Edits to a minibinder against a CheW-like domain-containing protein

The target is a CheW-like domain-containing protein from Cyanophyceae.

Target sequence: MPAISSLRSQRLSELRPDIGKQYVAFRLRLAWFILPIESIYRVIPLEKHIPKITFLGQNVPIIDLGKILFGQTKAKVENVPQLVVNGAIVASKPSLIIVHRQNEDLVGILSNSQPALQKVSQDQIVSLPPTYSQRWKVDFISSMTLPSQDFPSLFVIDSDRLISTALKKKT

Starting binder sequence: NKASKKELKEIIKDVREIAKKYGVSKKILKKEIKIIRKQGKTMTLGELQLNVAVLEYKFMQEAKARQ

Co-folded model of the target and the binder:
Amino acid sequence: MPAISSLRSQRLSELRPDIGKQYVAFRLRLAWFILPIESIYRVIPLEKHIPKITFLGQNVPIIDLGKILFGQTKAKVENVPQLVVNGAIVASKPSLIIVHRQNEDLVGILSNSQPALQKVSQDQIVSLPPTYSQRWKVDFISSMTLPSQDFPSLFVIDSDRLISTALKKKT
Amino acid sequence: NKASKKELKEIIKDVREIAKKYGVSKKILKKEIKIIRKQGKTMTLGELQLNVAVLEYKFMQEAKARQ
């Protein structure tokens, strides 16, 4: 009957909680980005052409974010950095990632990769350093993951700012 | 549209300034500039800027560890 003697085990379990938060990782050209899973409305595999998406009778804006950030969307396959998630290389299958604010204000983001569910510990997410934030500010890139030898840094997209820019709304 | 020669020069200038700011040795700086030049063969300006962000964070952390 070990019920009472479990207090130490319970405390150890509490001191080592699962502090990772779920993100969706995706690639734009040669860089990897993440969005909190709560920002994702839907993911659509991308065929030969960009589909016309409607929601509540309105067109959903679709943004070529790679073109905005880098001036072009495509990169040579041999130059693409790899991301490994759950032991598998994330495929370079294009997709459309639809983000939202509370099931409203839908915006589509063109992705060069299949999206991948990535758990990221919050202590791995850090502010952009001064040179980038002061000189090359991009409104919707809010933070990044700590540098690692084994994995590329992932850049966090602020979906609320991205949606506001795409819809040209101010609240 | 990979980074132009002029854009790459400006990125390298930024890297030198960052290295000076955080007290990075000439040996480490020389190594990092070689990496940036190799990246400039294939990357756009925006991608180089993201890589410089990664590099600046590394320099910041290393400087803090020396204190």

All structures and binding outcomes here are computed predictions rather than measurements.

1. The first step applies N1M/A53L to the starting binder, our initial parent sequence. Binder Asn1 makes a backbone hydrogen bond to target Gln72, and Ala53, in helix 3, rests against target Pro129 and Tyr132. Were the binder to take on these edits, the predicted result would be a large loss of binding. The variant has no reliable placement on the target. Leucine may be too big for the space alanine occupies, though the two edits cannot be judged separately.

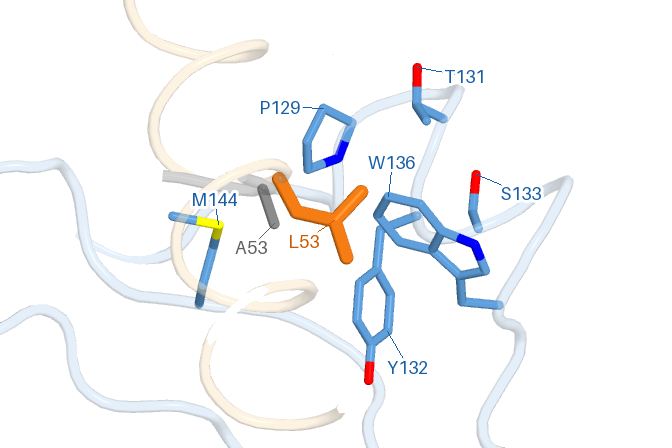
A53L laid onto the parent's pose near target Pro129, Tyr132 and Trp136, with the old side chain gray, the new one orange and target residues blue. Only one of the repeated predictions is pictured each time, with dashes for its possible hydrogen bonds; a bond that most other predictions lack is treated as absent in the text.

2. T44Y/A53I changes Ala53 again, along with Thr44, a binder loop residue that leans on target Phe70. The pair is predicted to leave the design a much weaker binder, with no dependable bound structure. Both larger replacements for Ala53 now accompany losses, which suggests little room beside target Pro129 and Tyr132, although each comes with a second edit.

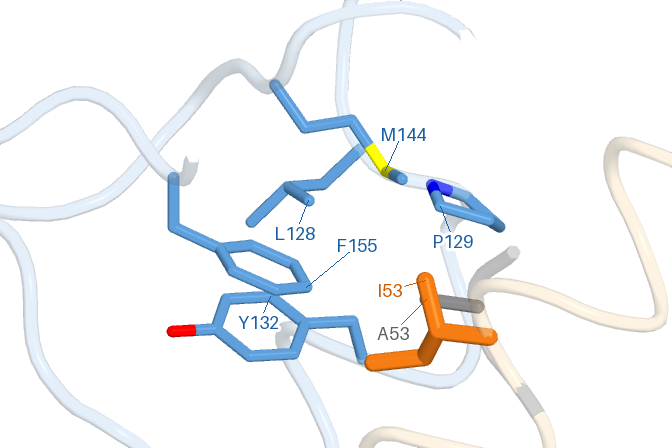
A53I beside target Leu128, Pro129, Tyr132, Met144 and Phe155.

3. T44L/E47I alters two binder residues touching target Phe70. Glu47, in helix 3, also lies against target Arg29 and Leu30, forming a salt bridge with the first and a hydrogen bond to the backbone of the second. We flag this pair as probably looser than the parent sequence in the model. The binder docks differently, with Leu44 on target Lys93 and Ile47 on target Val43, Pro45 and Gln114. Losing the carboxylate plausibly removes an anchor for the original orientation.

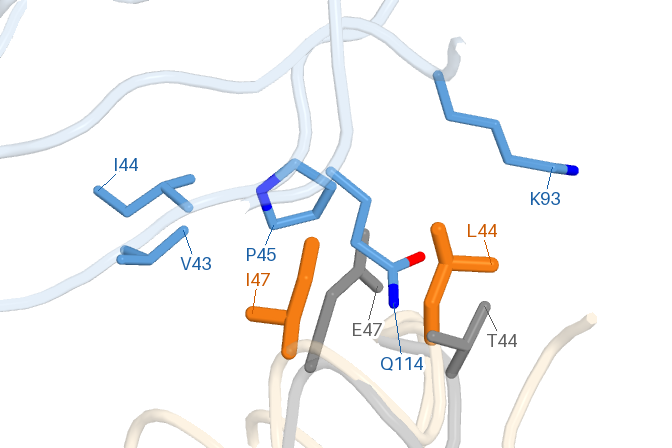
T44L/E47I, with the old binder laid onto the new pose, near target Val43, Pro45, Lys93 and Gln114.

4. Next comes E17S/Q49G. Binder Glu17, in helix 1, forms a salt bridge with target Arg135, while Gln49, in helix 3, lies against target Tyr132 and Trp136. Were the binder to adopt both edits, we would expect essentially no change in binding, and the parent sequence stays. Ser17 holds no lasting contact and Gly49 only grazes the two rings, but binder Leu45 now meets target Trp136. That contact may offset what is lost.

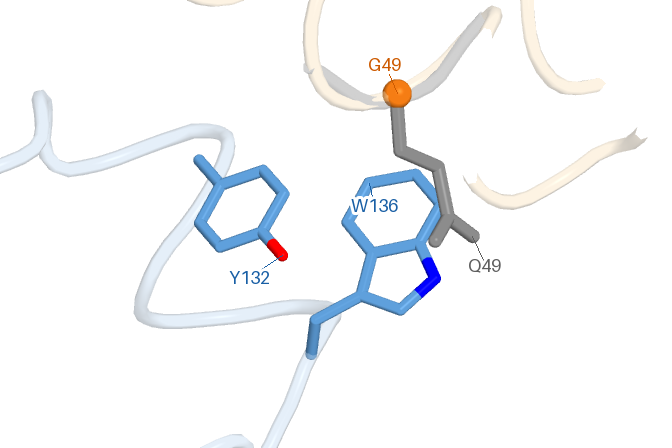
Q49G beside target Tyr132 and Trp136.

5. I11V/Q49G combines the same glycine edit with a shortening of binder Ile11, which touches target Trp136 from helix 1. This leaves the design a weaker binder in the prediction. Gly49 again skims target Tyr132 and Trp136, and binder Leu45 again reaches Trp136, but Val11 has no persistent partner. Comparison with step 4 suggests that, alongside Gly49, trimming this hydrophobic contact costs more than giving up the Glu17 salt bridge.

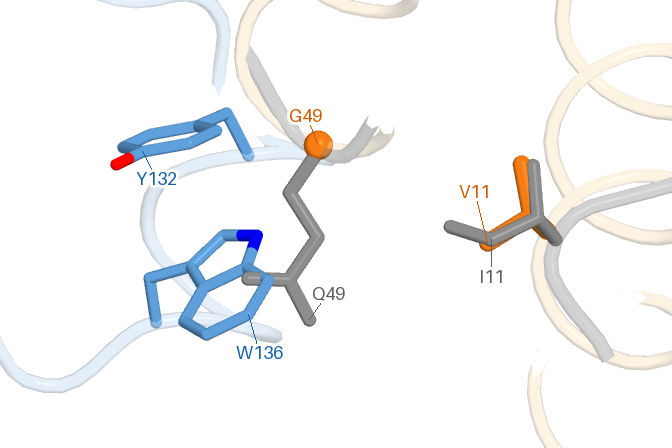
I11V/Q49G with target Tyr132 and Trp136.

6. In K21I/V54L, binder Lys21 of helix 1 starts out just brushing target Pro130, and Val54 of helix 3 sits on target Pro147. The prediction flags the pair as probably far looser than the parent sequence. No trustworthy complex emerges, so the new contacts are unknown. One possibility is that the longer leucine holds helix 3 away from the target.

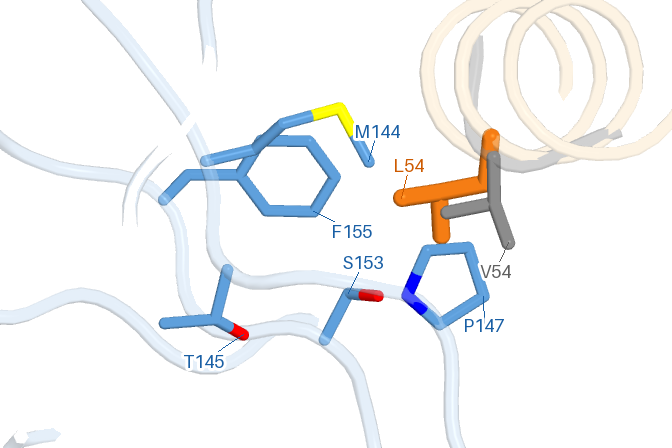
V54L laid onto the parent's pose near target Met144, Pro147 and Phe155.

7. T42Y/T44D replaces two binder threonines: Thr42, in helix 2, which lightly touches target Arg29, and Thr44, which rests on target Phe70. Were the binder to carry these edits, the computed result would be a steep loss of binding. Its position on the target becomes uncertain. Aspartate is costly to strip of water beside an aromatic ring, but the bulk of tyrosine could also contribute.

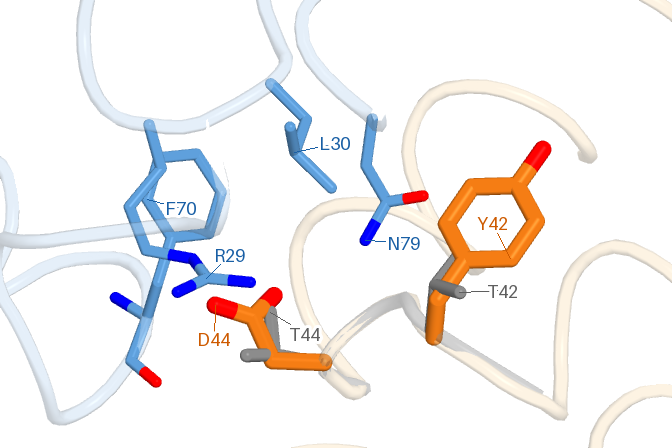
T42Y/T44D laid onto the parent's pose near target Arg29, Leu30 and Phe70.

8. T44N/Q61F puts a neutral amide at the binder position facing target Phe70, and replaces Gln61, a helix 3 residue at the fringe of target Leu146 and Pro147. These edits are expected to leave a far weaker binder, and no convincing docking is found. Asparagine lacks the methyl group and branching of threonine, which may matter against Phe70; the effect of the added phenylalanine is unresolved.

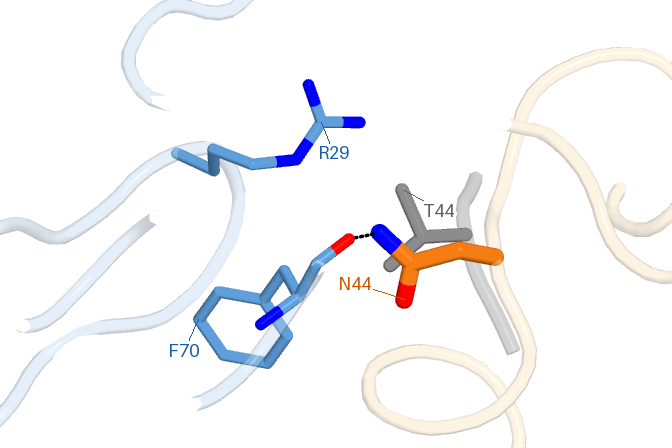
T44N beside target Arg29 and Phe70.

9. V54K/M60E introduces two charges into binder helix 3, where Val54 contacts target Pro147 and Met60 contacts target Pro130. We flag the variant as probably much looser than the parent sequence, by prediction. It settles into no clear binding mode. Proline rings offer nonpolar surface and no countercharge, so they are likely poor partners for these charged groups.

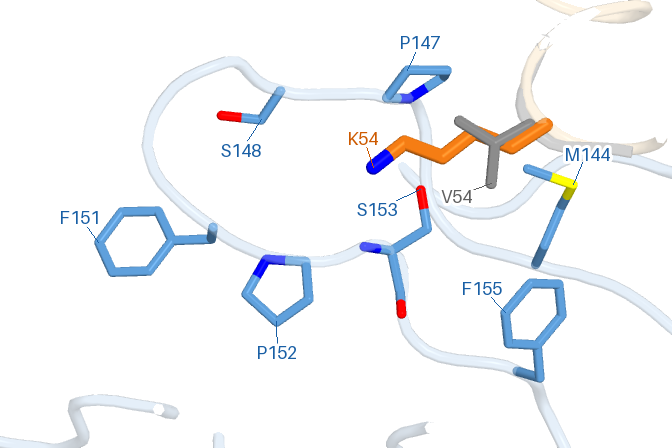
V54K laid onto the parent's pose near target Met144, Pro147, Ser153 and Phe155.

10. L50W/Y57M also acts on helix 3. Binder Leu50 nestles among target Phe70, Tyr132 and Phe155, and Tyr57 lies across target Val126, Leu146 and Pro147. Were the binder to take on this pair, the result would be a large predicted drop in binding. The modelled complex is too uncertain to give contacts. Tryptophan may overfill the aromatic cluster, while methionine may cover less of the patch under the tyrosine ring.

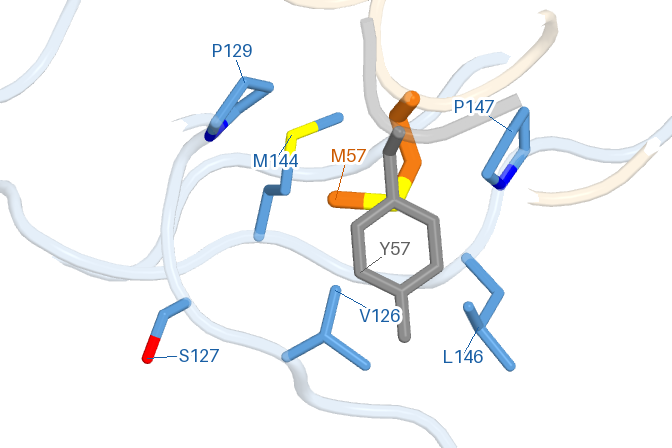
Y57M among target Val126, Pro129, Met144, Leu146 and Pro147.

11. G46L/Y57L exchanges that same tyrosine for leucine and adds a side chain at binder Gly46, where helix 3 passes close to target Leu69 and Phe70. The edits leave the design a much weaker binder as computed, without a well-defined pose. Leucine could crowd the target at position 46, or be an inadequate substitute for a flat ring at position 57.

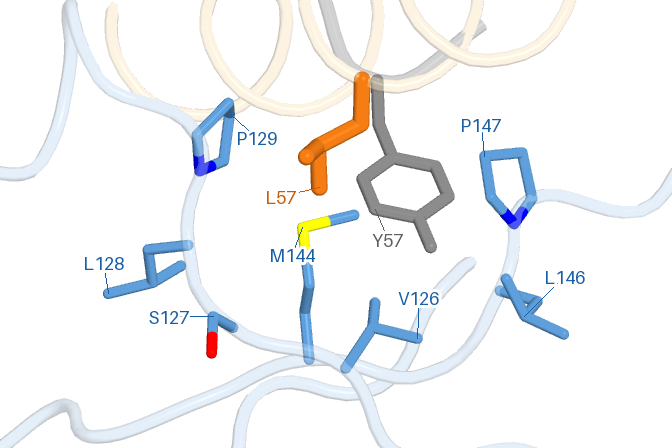
Y57L laid onto the parent's pose near target Val126, Leu146 and Pro147.

12. E47D/Y57V shortens two binder side chains: Glu47, the salt-bridge partner of target Arg29, and Tyr57, over target Val126, Leu146 and Pro147. The model flags this as probably far looser than the parent sequence and cannot place it securely. Aspartate keeps the charge but may lack the reach. Three nonaromatic replacements for Tyr57 now accompany large losses, consistent with a need for the ring, though none is tested alone.

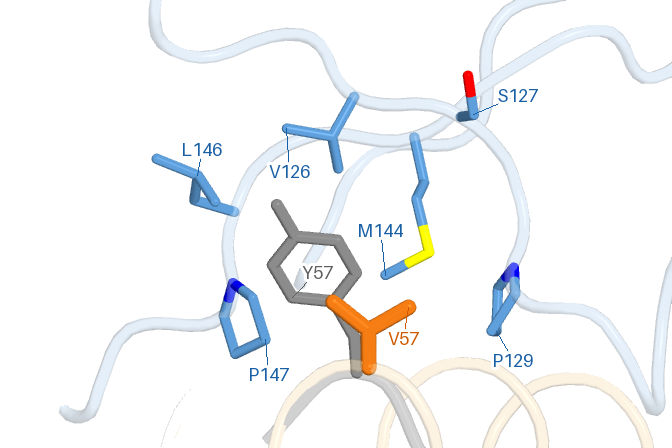
Y57V laid onto the parent's pose near target Val126, Met144, Leu146 and Pro147.

13. Q49G/K58D removes the binder glutamine lying on target Tyr132 and Trp136, and reverses the charge of Lys58, which meets target Pro147 from helix 3. Were the binder to adopt both, the predicted result would be a large improvement in binding. This variant becomes the parent sequence. Asp58 still contacts Pro147, Gly49 grazes the two rings, and binder Leu45 gains target Trp136. Since Q49G brings no net gain in steps 4 and 5, the charge reversal or the combination may matter, but the contacts do not explain so large an effect.

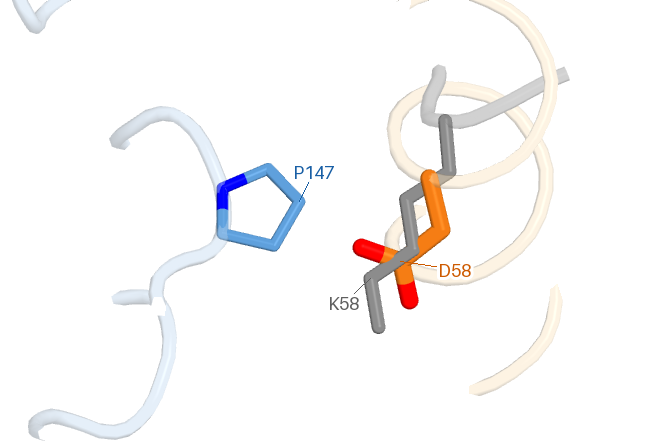
K58D beside target Pro147.

14. E10S/E56D edits two glutamates of the new parent sequence. Glu10, in helix 1, forms a salt bridge with target Arg135; Glu56, in helix 3, rests on target Pro129 and hydrogen-bonds to Thr131. The pair leaves the design a far weaker binder in the model, with no credible bound arrangement. Serine cannot make the salt bridge and aspartate may fall short of Thr131, so two polar links could be lost together.

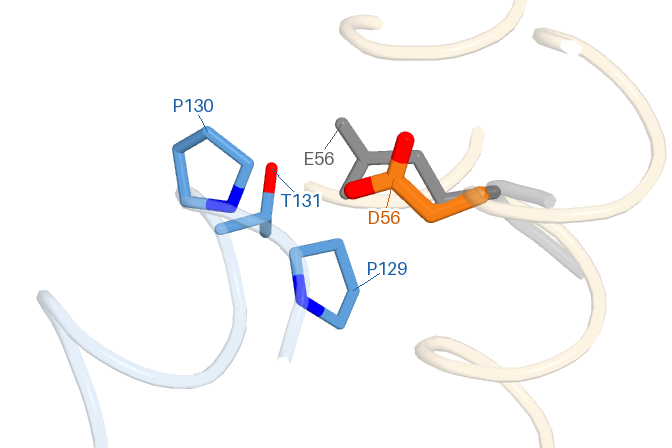
E56D laid onto the parent's pose near target Pro129, Pro130 and Thr131.

15. K21R/L45A changes binder Lys21, in marginal contact with target Pro130, and Leu45, the helix 3 residue now against target Trp136. We flag the pair as probably tighter than the parent sequence in the prediction, and both edits are carried forward. Arg21 brushes target Pro130 and Thr131, Ala45 scarcely reaches Trp136, and binder Glu10 and Asp14 gain close packing against target Arg135. Helix 1 may settle more favorably, although neither edit can be credited alone.

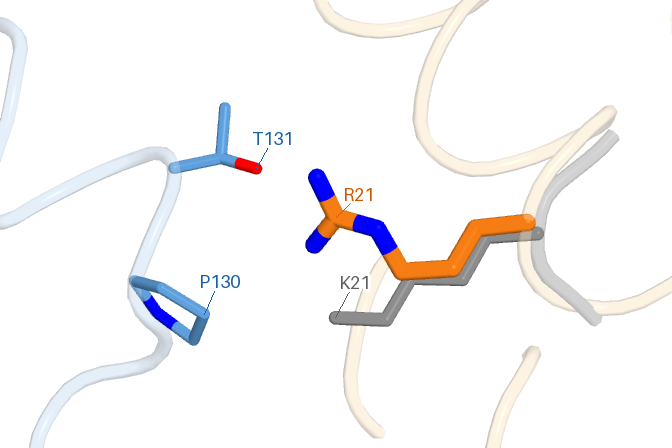
K21R beside target Pro130 and Thr131.

16. T44I/Q61M makes two binder positions more hydrophobic: Thr44, on target Phe70, and Gln61, at the edge of target Leu146 and Pro147. Were the binder to take these on, the expected result would be a large loss of binding. Yet Ile44 keeps the Phe70 contact and Met61 now rests on Pro147, so the contacts do not account for the loss. Threonine's small size or its hydroxyl may matter to the loop.

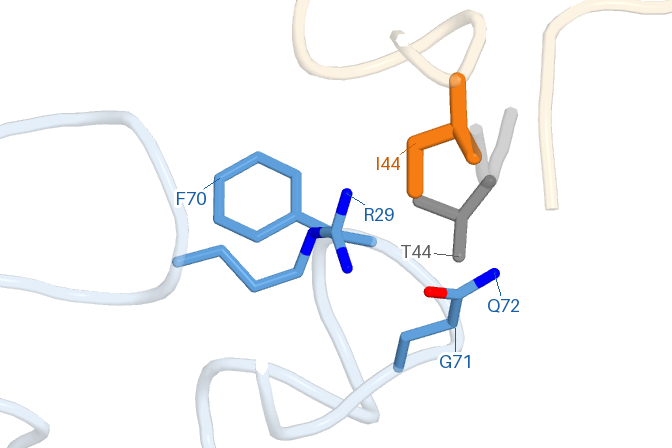
T44I near target Arg29, Phe70, Gly71 and Gln72.

17. V54W/Q61M repeats the methionine edit and enlarges binder Val54, which sits on target Pro147. Together they are predicted to leave a much weaker binder, whose location on the target is unresolved. Leucine, lysine and tryptophan all exceed valine in size, so limited room at position 54 would fit all three results. However, Q61M is also common to this loss and the previous one.

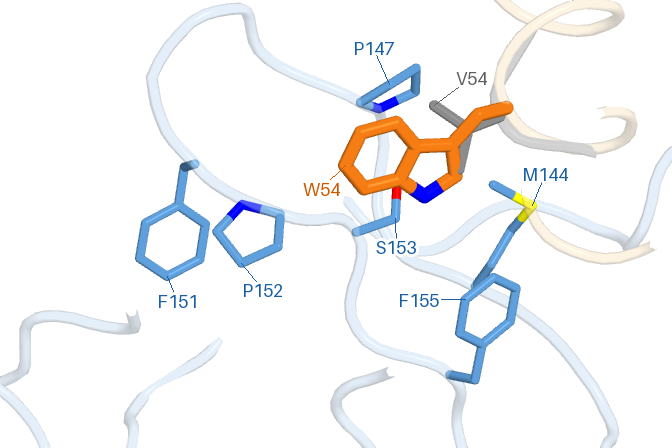
V54W among target Met144, Pro147, Phe151 and Phe155.

18. M43G/G49Q removes the binder loop side chain that touches target Leu30 and restores glutamine where Gly49 skims target Tyr132 and Trp136. The prediction flags this as probably far looser than the parent sequence. The binder moves to another pose, with Gly43 only grazing target Pro45 and Gln49 finding no stable partner. Glycine may cost the loop both a hydrophobic anchor and some rigidity, though the restored glutamine may share responsibility.

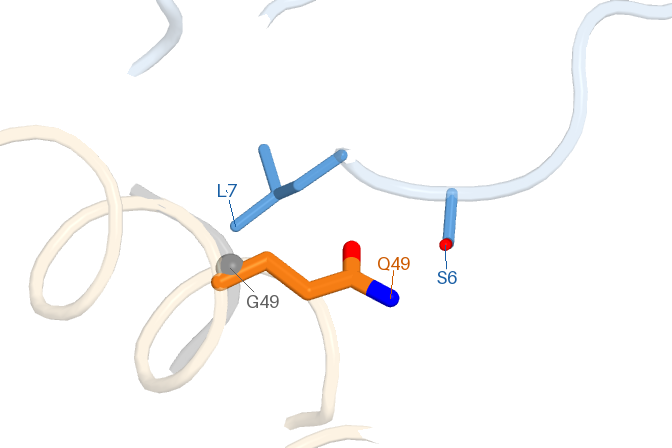
G49Q, with the old binder laid onto the new pose, near target Ser6 and Leu7.

19. R21K/D58I returns lysine to the place where binder Arg21 brushes target Pro130 and Thr131, and removes the charge of Asp58, on target Pro147. Were the binder to accept both edits, the modelled result would be a loss of binding, so the parent sequence stays. Lys21 has no sustained contact, while Ile58 still touches Pro147. Arginine's reach, aspartate's charge, or both may therefore contribute something that a hydrophobic contact does not replace.

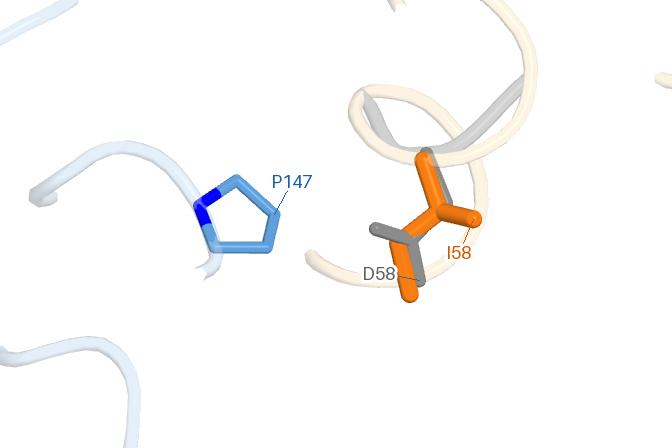
D58I beside target Pro147.

The best design overall is the parent sequence from step 15, carrying K21R/L45A/Q49G/K58D. It is predicted to bind far better than the starting binder, and its interface is modelled with confidence.

Final binder sequence: NKASKKELKEIIKDVREIAKRYGVSKKILKKEIKIIRKQGKTMTAGELGLNVAVLEYDFMQEAKARQ

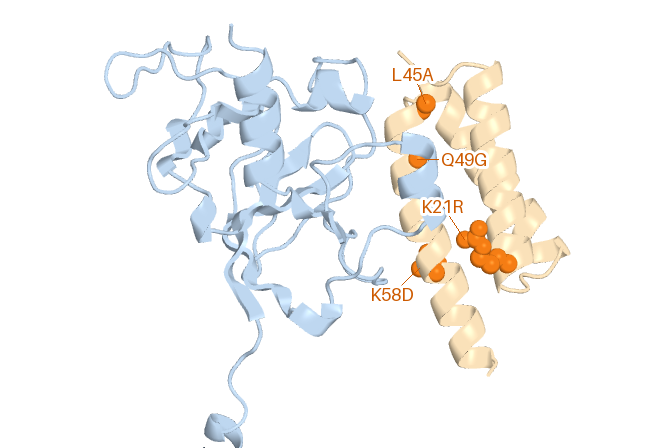
The whole final complex, with the target pale blue, the binder pale orange and the side chains that differ from the start as orange spheres.

Against this target, the predictions favor a closely fitted nonpolar face on binder helix 3. Leu50 supplies a medium-sized hydrophobic group to target Phe70, Tyr132 and Phe155. Ala53 stays small against target Pro129 and Tyr132, and Val54 stays compact on target Pro147. Tyr57 spreads its ring over target Val126, Pro129, Met144, Leu146 and Pro147, and hydrogen-bonds to the backbone of Ser127. In the preceding binder loop, Met43 and Thr44 cover target Leu30 and Phe70, respectively.

Around this face, the predictions favor acidic binder residues: Glu47 for target Arg29, Glu56 for target Thr131, and Glu10 and Asp14 for target Arg135. Binder Ile18 adds a nonpolar contact with Thr131. The favored binder also has Gly49 together with Asp58, and Ala45 together with Arg21, which leaves small residues facing target Trp136.

The changes to avoid in the binder, on these predictions, are extra bulk at positions 46, 50, 53 and 54, loss of the ring at 57, replacement of Met43 or Thr44, and shortening of Glu47 or Glu56. Because every step changes two residues, each of these single-position preferences remains an inference.